Nanobody mutations against stage III sporulation protein AB

The target is stage III sporulation protein AB from Anaerobranca, possibly a single domain of it: MWFKILGSALILYATTSYGFMKAQGYQNRTIQLRYFQDAFAILQSEMTYGLTPLPLALGKVGRMTKEPVAKFFENVALKLKGGEGEGMETYWTNCLREIDFSLTKEDMAIIENLGFTLGRSSVVEQKKHLDLTIKQLQMAEKESRDLCAKNEKMWKYLGFFSGLALILVLI

The starting nanobody (both chains are numbered sequentially, not by an antibody scheme): QVQLVESGGGLVQAGGSLRLSCAASGFTISSLEMAWYRQAPGKEREWVAAINDDGSLTKYADSVKGRFTISRDNAKNTVYLQMNSLKPEDTAVYYCYVFNGRQYWGQGTQVTVSA

Structure prediction before any mutation:
Amino acid sequence: MWFKILGSALILYATTSYGFMKAQGYQNRTIQLRYFQDAFAILQSEMTYGLTPLPLALGKVGRMTKEPVAKFFENVALKLKGGEGEGMETYWTNCLREIDFSLTKEDMAIIENLGFTLGRSSVVEQKKHLDLTIKQLQMAEKESRDLCAKNEKMWKYLGFFSGLALILVLI
Amino acid sequence: QVQLVESGGGLVQAGGSLRLSCAASGFTISSLEMAWYRQAPGKEREWVAAINDDGSLTKYADSVKGRFTISRDNAKNTVYLQMNSLKPEDTAVYYCYVFNGRQYWGQGTQVTVSA
């Protein structure tokens, strides 16, 4: 009798915890997209008004944003300062892929593509590409909020009720 | 081949003036921000001044504000640093800098300010 009660509690805990973890992924995506938008807005301001060299601007952005996004910008800034043989796009792509973001492949591609233009073109064109990237991330954030609203509750309920259903089968 | 070549450094007495030049080759600076850095003996390289692509916006480190003037001549592909009221603490190797896909540094020009 006690083994069935303990086993049922462990099953319900495990399935409910899994549901909450999946729900958290939707929230984390939205938050991380917001952090990237904020970071790129700061970067654009530094480039336009501050005349801050790109490695220094990225370092400053990293100190002014939150994890895990802060680590990405700090890593790129360090690589650019120390790296003599590699270009911006290589460090950008590698540092982006090193961090386990809660972003979709499509979200990651938006950010990755900026690394091919940032620091290579005129200041006017870089500002234009930053504006486009911020808009694309804003659209992705709107999508992520809709997905979170639809799926967060579903995964919580699915985790709980699937555990309950499994327990009922086992009794 | 991208290259930055500084010139115009030398020995000057305190209160004197020097004008540094940075000639760029292998690329055009007209669309790029340019900057000057300096490195005193035994110290880390520090930022001195920056100028935007058309010269309409300039920025300076607090230690050189009012004494140094950065300018550019896009037709000559050259950036200048006019250094006035020089102090012994301005003694350093001065480097021209640009970011165009990666960092590019010049070889540096020595500026020595005697008391």

All structures and binding changes here are computed predictions, and none has been checked by experiment.

1. The first mutant combines Ser31Gln and Leu32Arg in CDR1 with Asp53Asn in CDR2. Ser31 rests against target Ser122, while Leu32 and Asp53 only graze target Ser121 and Val124. The calculation favors this mutant, so it replaces the starting design as the reference for comparison. Gln31 and Asn53 keep the old contacts, but Arg32 hydrogen-bonds to the target backbone at Arg120 and Ser121. That is the likeliest gain, since arginine can donate to exposed loop carbonyls and leucine's side chain cannot.

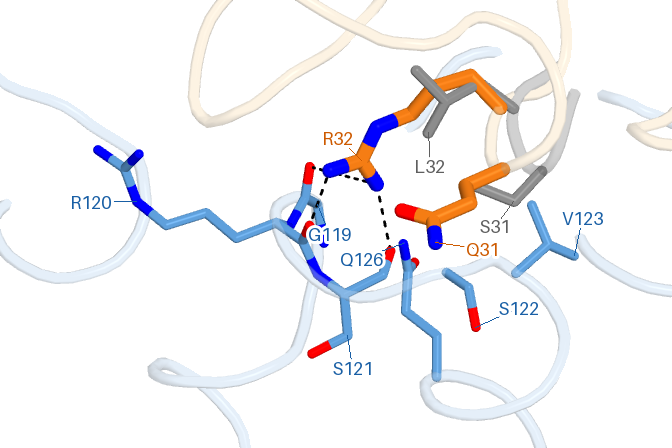
Leu32Arg and Ser31Gln beside target Arg120 to Val123, with old side chains gray, new ones orange and target residues blue. Here and below, any dashes link polar atoms that lie close in one sampled model; the text counts only contacts that most of the models share.

2. Tyr97Glu and Gln103Ile alter CDR3, where Tyr97 lies against target Pro53 and Gln103 against target Pro55. The pair is predicted to diminish binding sharply, and the reference stays. No reliable bound arrangement emerges. Aromatic rings pack well on proline, so putting a carboxylate there may be costly.

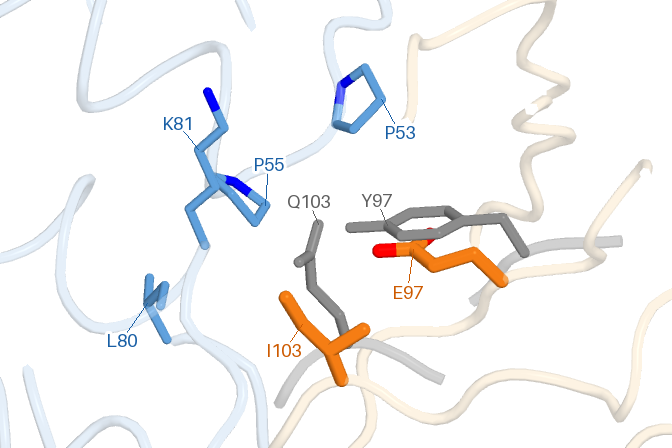
Gln103Ile and Tyr97Glu near target Pro53, Pro55 and Leu80.

3. Arg32Ala, Glu33Ile and Phe99Leu come together. Arg32 bonds to the target's Arg120–Ser121 backbone, Glu33 touches target Leu51, and Phe99 in CDR3 nestles among target Leu54, Pro55, Leu80, Met88 and Gly119. These mutations are expected to hurt badly. The complex cannot be modelled with confidence, plausibly because alanine gives up the hydrogen bonds while leucine underfills the hydrophobic site.

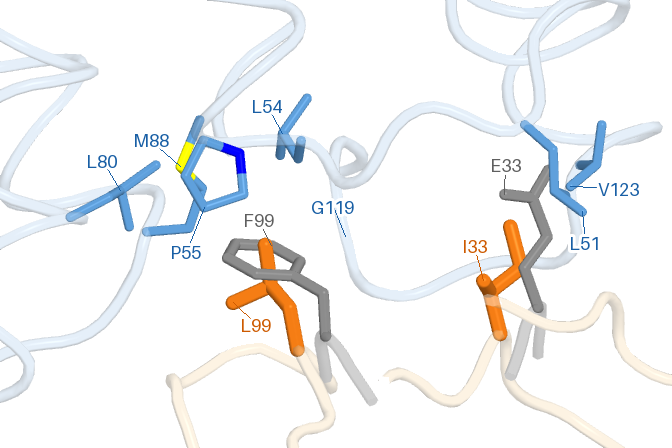
Phe99Leu and Glu33Ile with target Leu51, Leu54, Leu80 and Met88.

4. In CDR2, Ile51Tyr changes a residue that just brushes target Leu51, and Leu57Thr changes one that packs against it. The calculation strongly disfavors the combination and finds no dependable placement. Threonine offers less nonpolar surface, and a tyrosine at 51 might distort the nanobody's loop.

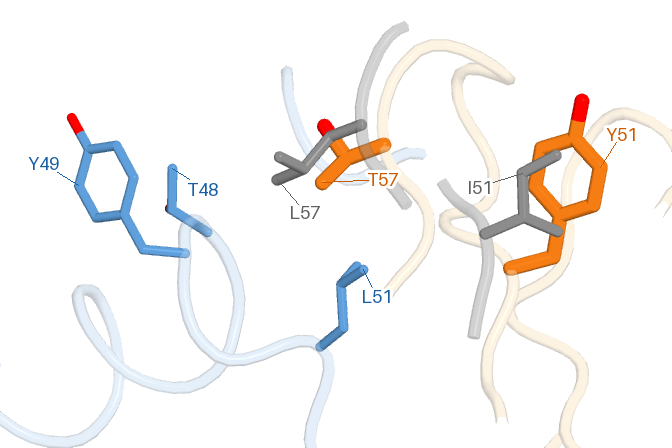
Leu57Thr and Ile51Tyr near target Tyr49 and Leu51.

5. Arg102Lys and Gln103Trp replace CDR3 neighbors, the first barely reaching target Gly85 and the second lying on target Pro55. A large loss of binding is predicted, with no trustworthy model of the complex. Lysine keeps the charge, so the bulky tryptophan is the more natural suspect, though it is not tested alone.

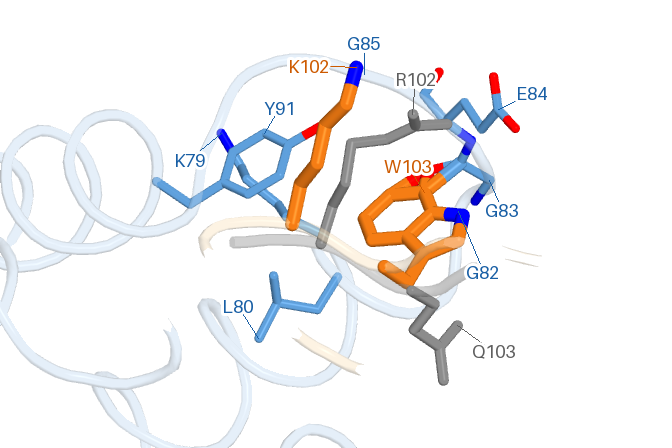
Gln103Trp and Arg102Lys beside target Leu80 and Gly82 to Gly85.

6. Phe99Tyr adds a hydroxyl to the ring that sits among target Leu54, Leu80 and Met88, and Gln103Arg puts a positive charge by target Pro55. This mutant is heavily disfavored by the calculation. Its position on the target is uncertain. Burying a hydroxyl may be expensive, and arginine may be unwelcome near target Lys81.

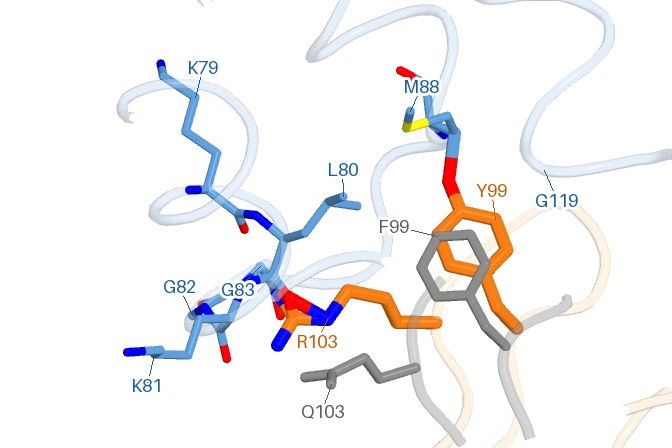
Phe99Tyr and Gln103Arg with target Leu80, Lys81 and Met88.

7. Gln31Thr and Glu33Gln change the CDR1 residues touching target Ser122 and Leu51, respectively. They are predicted to boost binding, and both enter the reference. The old contacts persist, Thr31 adds a backbone-to-backbone hydrogen bond with target Val123, and Gln33 bonds to the backbone of target Leu51. An amide can donate a hydrogen bond where a carboxylate cannot, and threonine may help position the CDR1 main chain. Either mutation could be responsible.

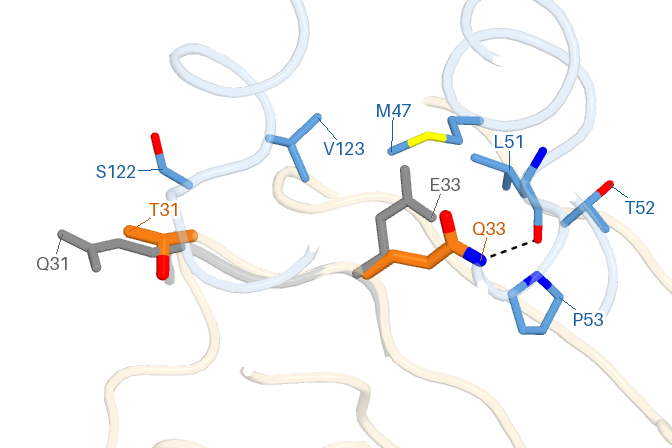
Glu33Gln and Gln31Thr with target Leu51, Ser122 and Val123.

8. Leu57Ala shortens a side chain that now covers target Tyr49 and Leu51, and it is paired with Phe99Tyr at the target's Leu54, Leu80 and Met88 site. Together they are expected to hurt a great deal. No convincing complex forms in the model, perhaps because two hydrophobic contacts are disturbed at once.

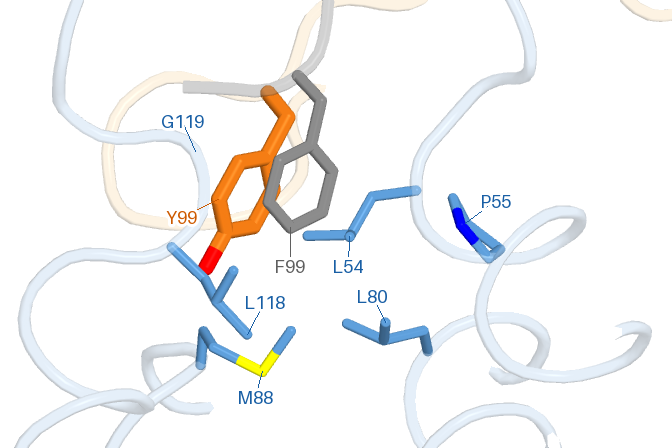
Phe99Tyr amid target Leu54, Pro55, Leu80 and Met88.

9. This mutant carries Ala50Thr, Leu57Gln and Phe99Tyr. Ala50 and Leu57 both touch target Leu51, Leu57 also meets target Tyr49, and Phe99 occupies the hydrophobic site. Predicted binding is greatly diminished. Thr50, Lys59 and Tyr99 gain hydrogen bonds to the target backbone at Leu51, Gly50 and Leu118, respectively. Nanobody Glu44 forms a salt bridge with target Lys81, and nanobody Trp47 meets target Leu56. However, Tyr99 leaves target Pro55 and Leu80, Gln57 leaves target Tyr49, Thr31 loses its contacts and Gln33 loses its hydrogen bond. The nanobody seems to shift, and the new contacts apparently cannot repay the lost fit.

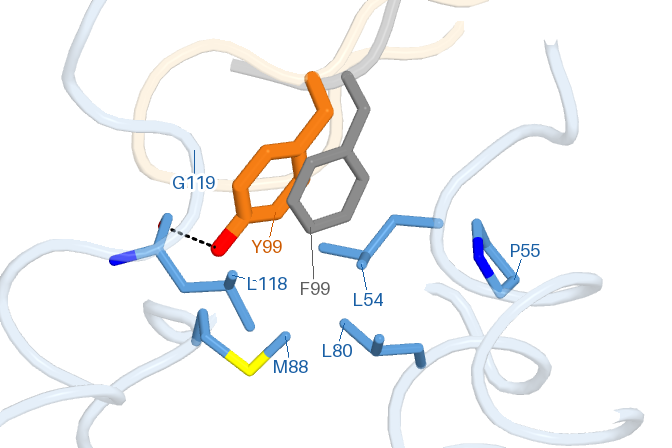
Phe99Tyr with target Pro55, Leu80, Met88 and Leu118.

10. Ile51Leu and Lys59His both fall in CDR2, where Ile51 is a marginal neighbor of target Leu51 and Lys59 lies along target Gly50 and Leu51. The calculation disfavors them by a wide margin, leaving the binding geometry unresolved. Histidine may lack lysine's flexible reach, or the altered branching at 51 may unsettle the loop.

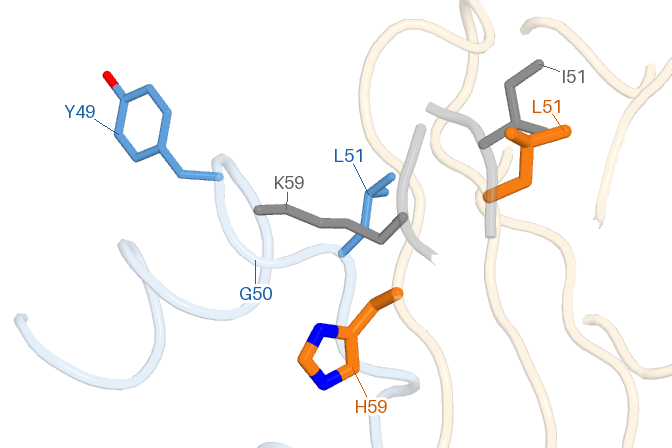
Lys59His and Ile51Leu beside target Tyr49, Gly50 and Leu51.

11. Gln33Trp and Ala50Met enlarge two residues that pack on target Leu51, with Gln33 also bonding to its backbone. Expect these to hurt considerably. The model cannot place the nanobody reliably, and crowding around that leucine is a reasonable guess at the cause.

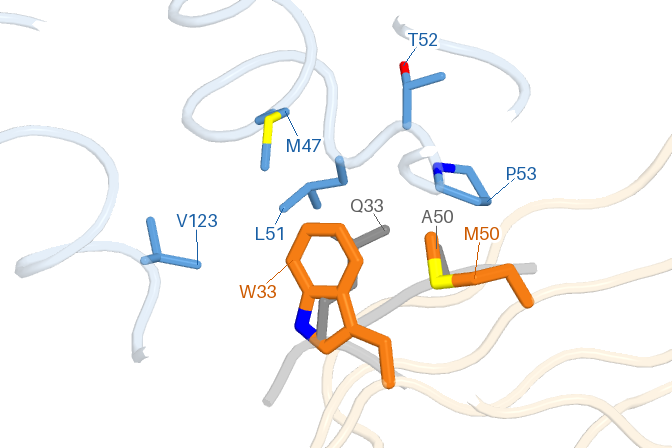
Gln33Trp and Ala50Met around target Leu51, Thr52 and Pro53.

12. Asn100Leu and Gln103Glu modify CDR3. Asn100 skims target Gly119 and Arg120, while Gln103 packs on target Pro55 and, in this reference, bonds to the backbone of target Leu80. The pair is expected to help and is carried into the new reference. Leu100 remains peripheral, and Glu103 keeps the proline contact but loses the hydrogen bond, so the contacts do not explain the gain.

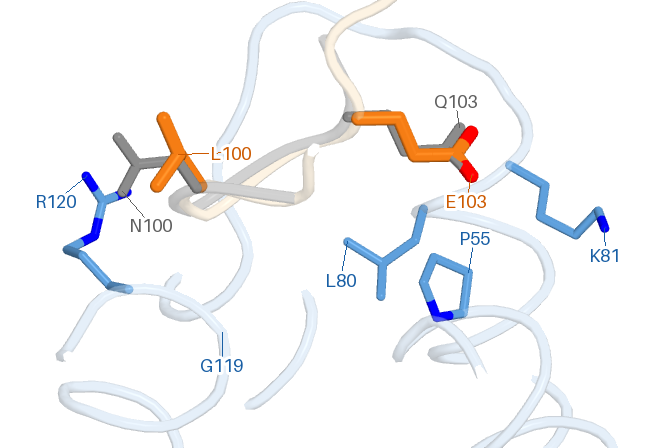
Gln103Glu and Asn100Leu near target Pro55, Leu80, Gly119 and Arg120.

13. Gly101Ile, Arg102Lys and Glu103Trp rewrite a stretch of CDR3. Gly101 makes backbone-to-backbone hydrogen bonds with target Met88 and Gly119, Arg102 grazes target Gly83 to Glu86, and Glu103 sits on target Pro55. The trio is predicted to diminish binding severely, and no credible complex results. Glycine probably allows a close approach that isoleucine blocks, although tryptophan at 103 is again a suspect.

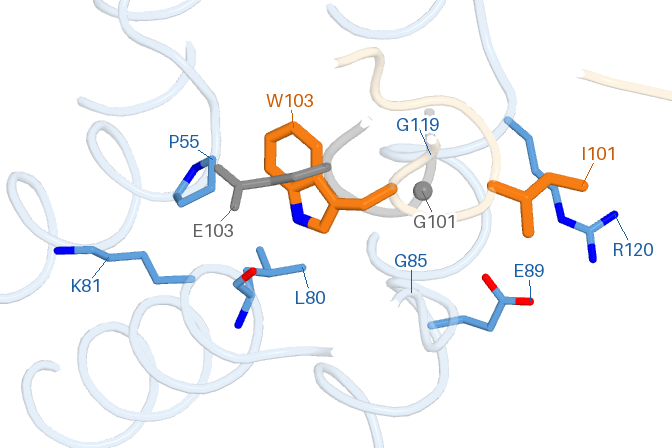
Gly101Ile and Glu103Trp with target Pro55, Leu80 and Gly119.

14. Thr58Arg changes a CDR2 residue that hardly contacts target Leu51, and Phe99Ser removes the ring from among target Leu54, Leu80 and Met88. The calculation comes down strongly against this mutant. It yields no well-defined complex, most likely because serine leaves the hydrophobic site largely empty.

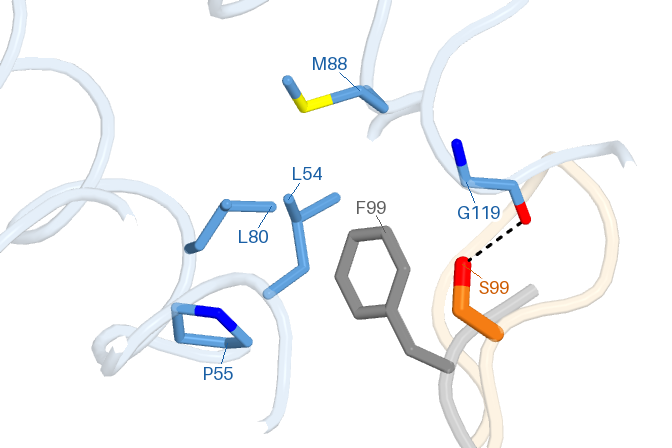
Phe99Ser amid target Leu54, Pro55, Leu80 and Met88.

15. Ile51Thr and Leu57Tyr replace the CDR2 residue at the fringe of target Leu51 and the one covering target Tyr49 and Leu51. This pair is expected to hurt, though less than the earlier losing mutants. Tyr57 keeps both contacts and adds a hydrogen bond to the backbone of target Tyr49, but nanobody Asn52 and Asn53 lose their packing on target Leu51 and Val123. Either mutation may have nudged CDR2 out of position.

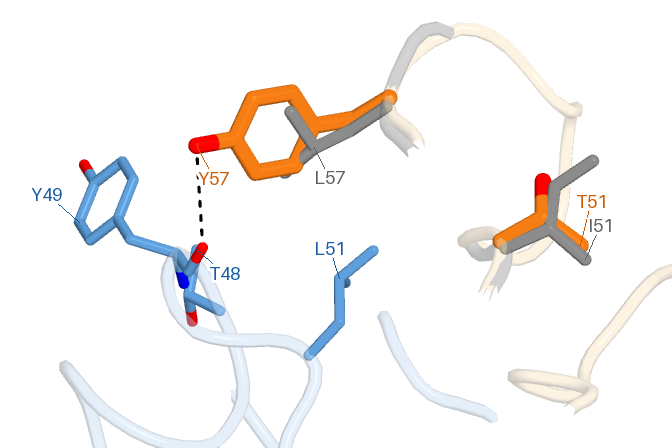
Leu57Tyr and Ile51Thr near target Thr48, Tyr49 and Leu51.

16. Arg32Gln is combined with Tyr97Ile. Arg32 bonds to the target's Arg120–Ser121 backbone and packs on Ser121, while Tyr97 lies on target Pro53. The prediction is for much diminished binding. Gln32 retains only the bond to target Ser121, and Ile97 makes no consistent target contact. Both replacements appear too short for the job.

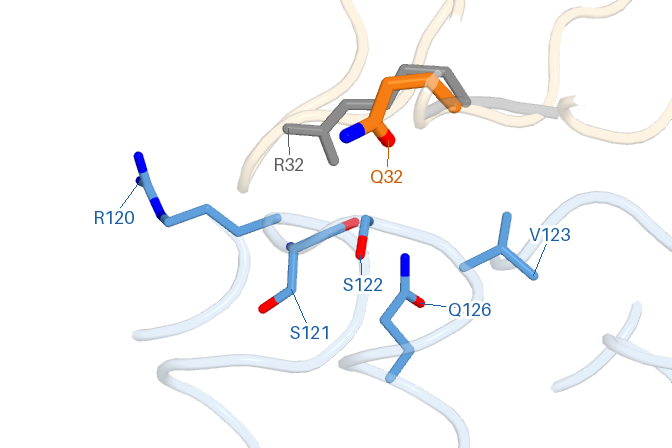
Arg32Gln beside target Arg120, Ser121 and Ser122.

17. Arg32Gln, Ala50Thr and Asn53Met affect the residues contacting target Arg120–Ser121, Leu51 and Val123, respectively. This mutant is strongly disfavored by the calculation, so the reference is unchanged. Thr50 still touches target Leu51 and Met53 reaches target Ser122 and Val123, but Gln32 barely meets the target. Thr31 also loses its contacts, and nanobody Asn52 leaves target Leu51. CDR1's loosened hold probably outweighs the methionine's extra packing.

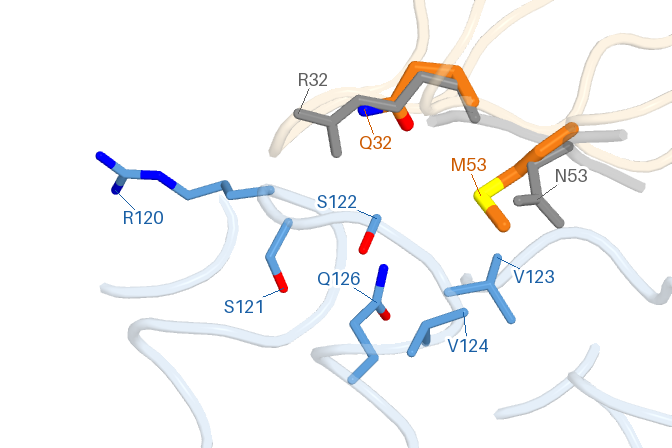
Arg32Gln and Asn53Met along target Arg120 to Val124.

The best design overall is mutant 12, which differs from the start by Ser31Thr, Leu32Arg, Glu33Gln, Asp53Asn, Asn100Leu and Gln103Glu. It is predicted to bind far better than the starting nanobody, although its modelled interface is only moderately certain.

Final sequence: QVQLVESGGGLVQAGGSLRLSCAASGFTISTRQMAWYRQAPGKEREWVAAINNDGSLTKYADSVKGRFTISRDNAKNTVYLQMNSLKPEDTAVYYCYVFLGREYWGQGTQVTVSA

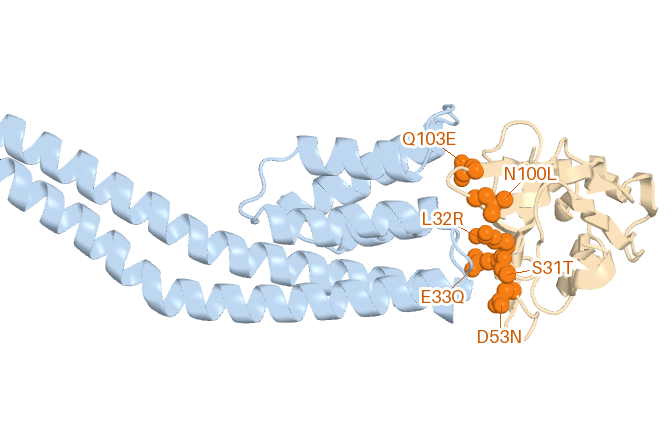
The whole final complex, with the target pale blue, the nanobody pale orange and side chains that differ from the start as orange spheres.

So what does this target want? Every mutant carries several mutations, so preferences at single positions are inferences. The predictions favor Phe99 in the hydrophobic site formed by target Leu54, Pro55, Leu80, Met88 and Gly119, with Gly101 bringing the nanobody backbone close enough to hydrogen-bond. They favor aromatics on target Pro53, supplied by Tyr97 and framework Tyr37 and Trp47. Around target Leu51, they favor a snug enclosure of small Ala50, nonpolar Leu57, Asn52 and long Lys59, with the Gln33 amide bonding to the target backbone. Along target Arg120 to Val123, they favor backbone hydrogen bonds from Thr31 and the long donor Arg32, with Asn53 alongside. Glutamate is accommodated at nanobody position 103, beside target Pro55.

The predictions argue against shrinking or hydroxylating Phe99, removing the ring at 97, shortening Arg32, replacing Leu57 or Ile51, and adding bulk at nanobody positions 33, 50, 101 or 103. They also discourage pursuing a new hydrogen bond at the expense of existing packing.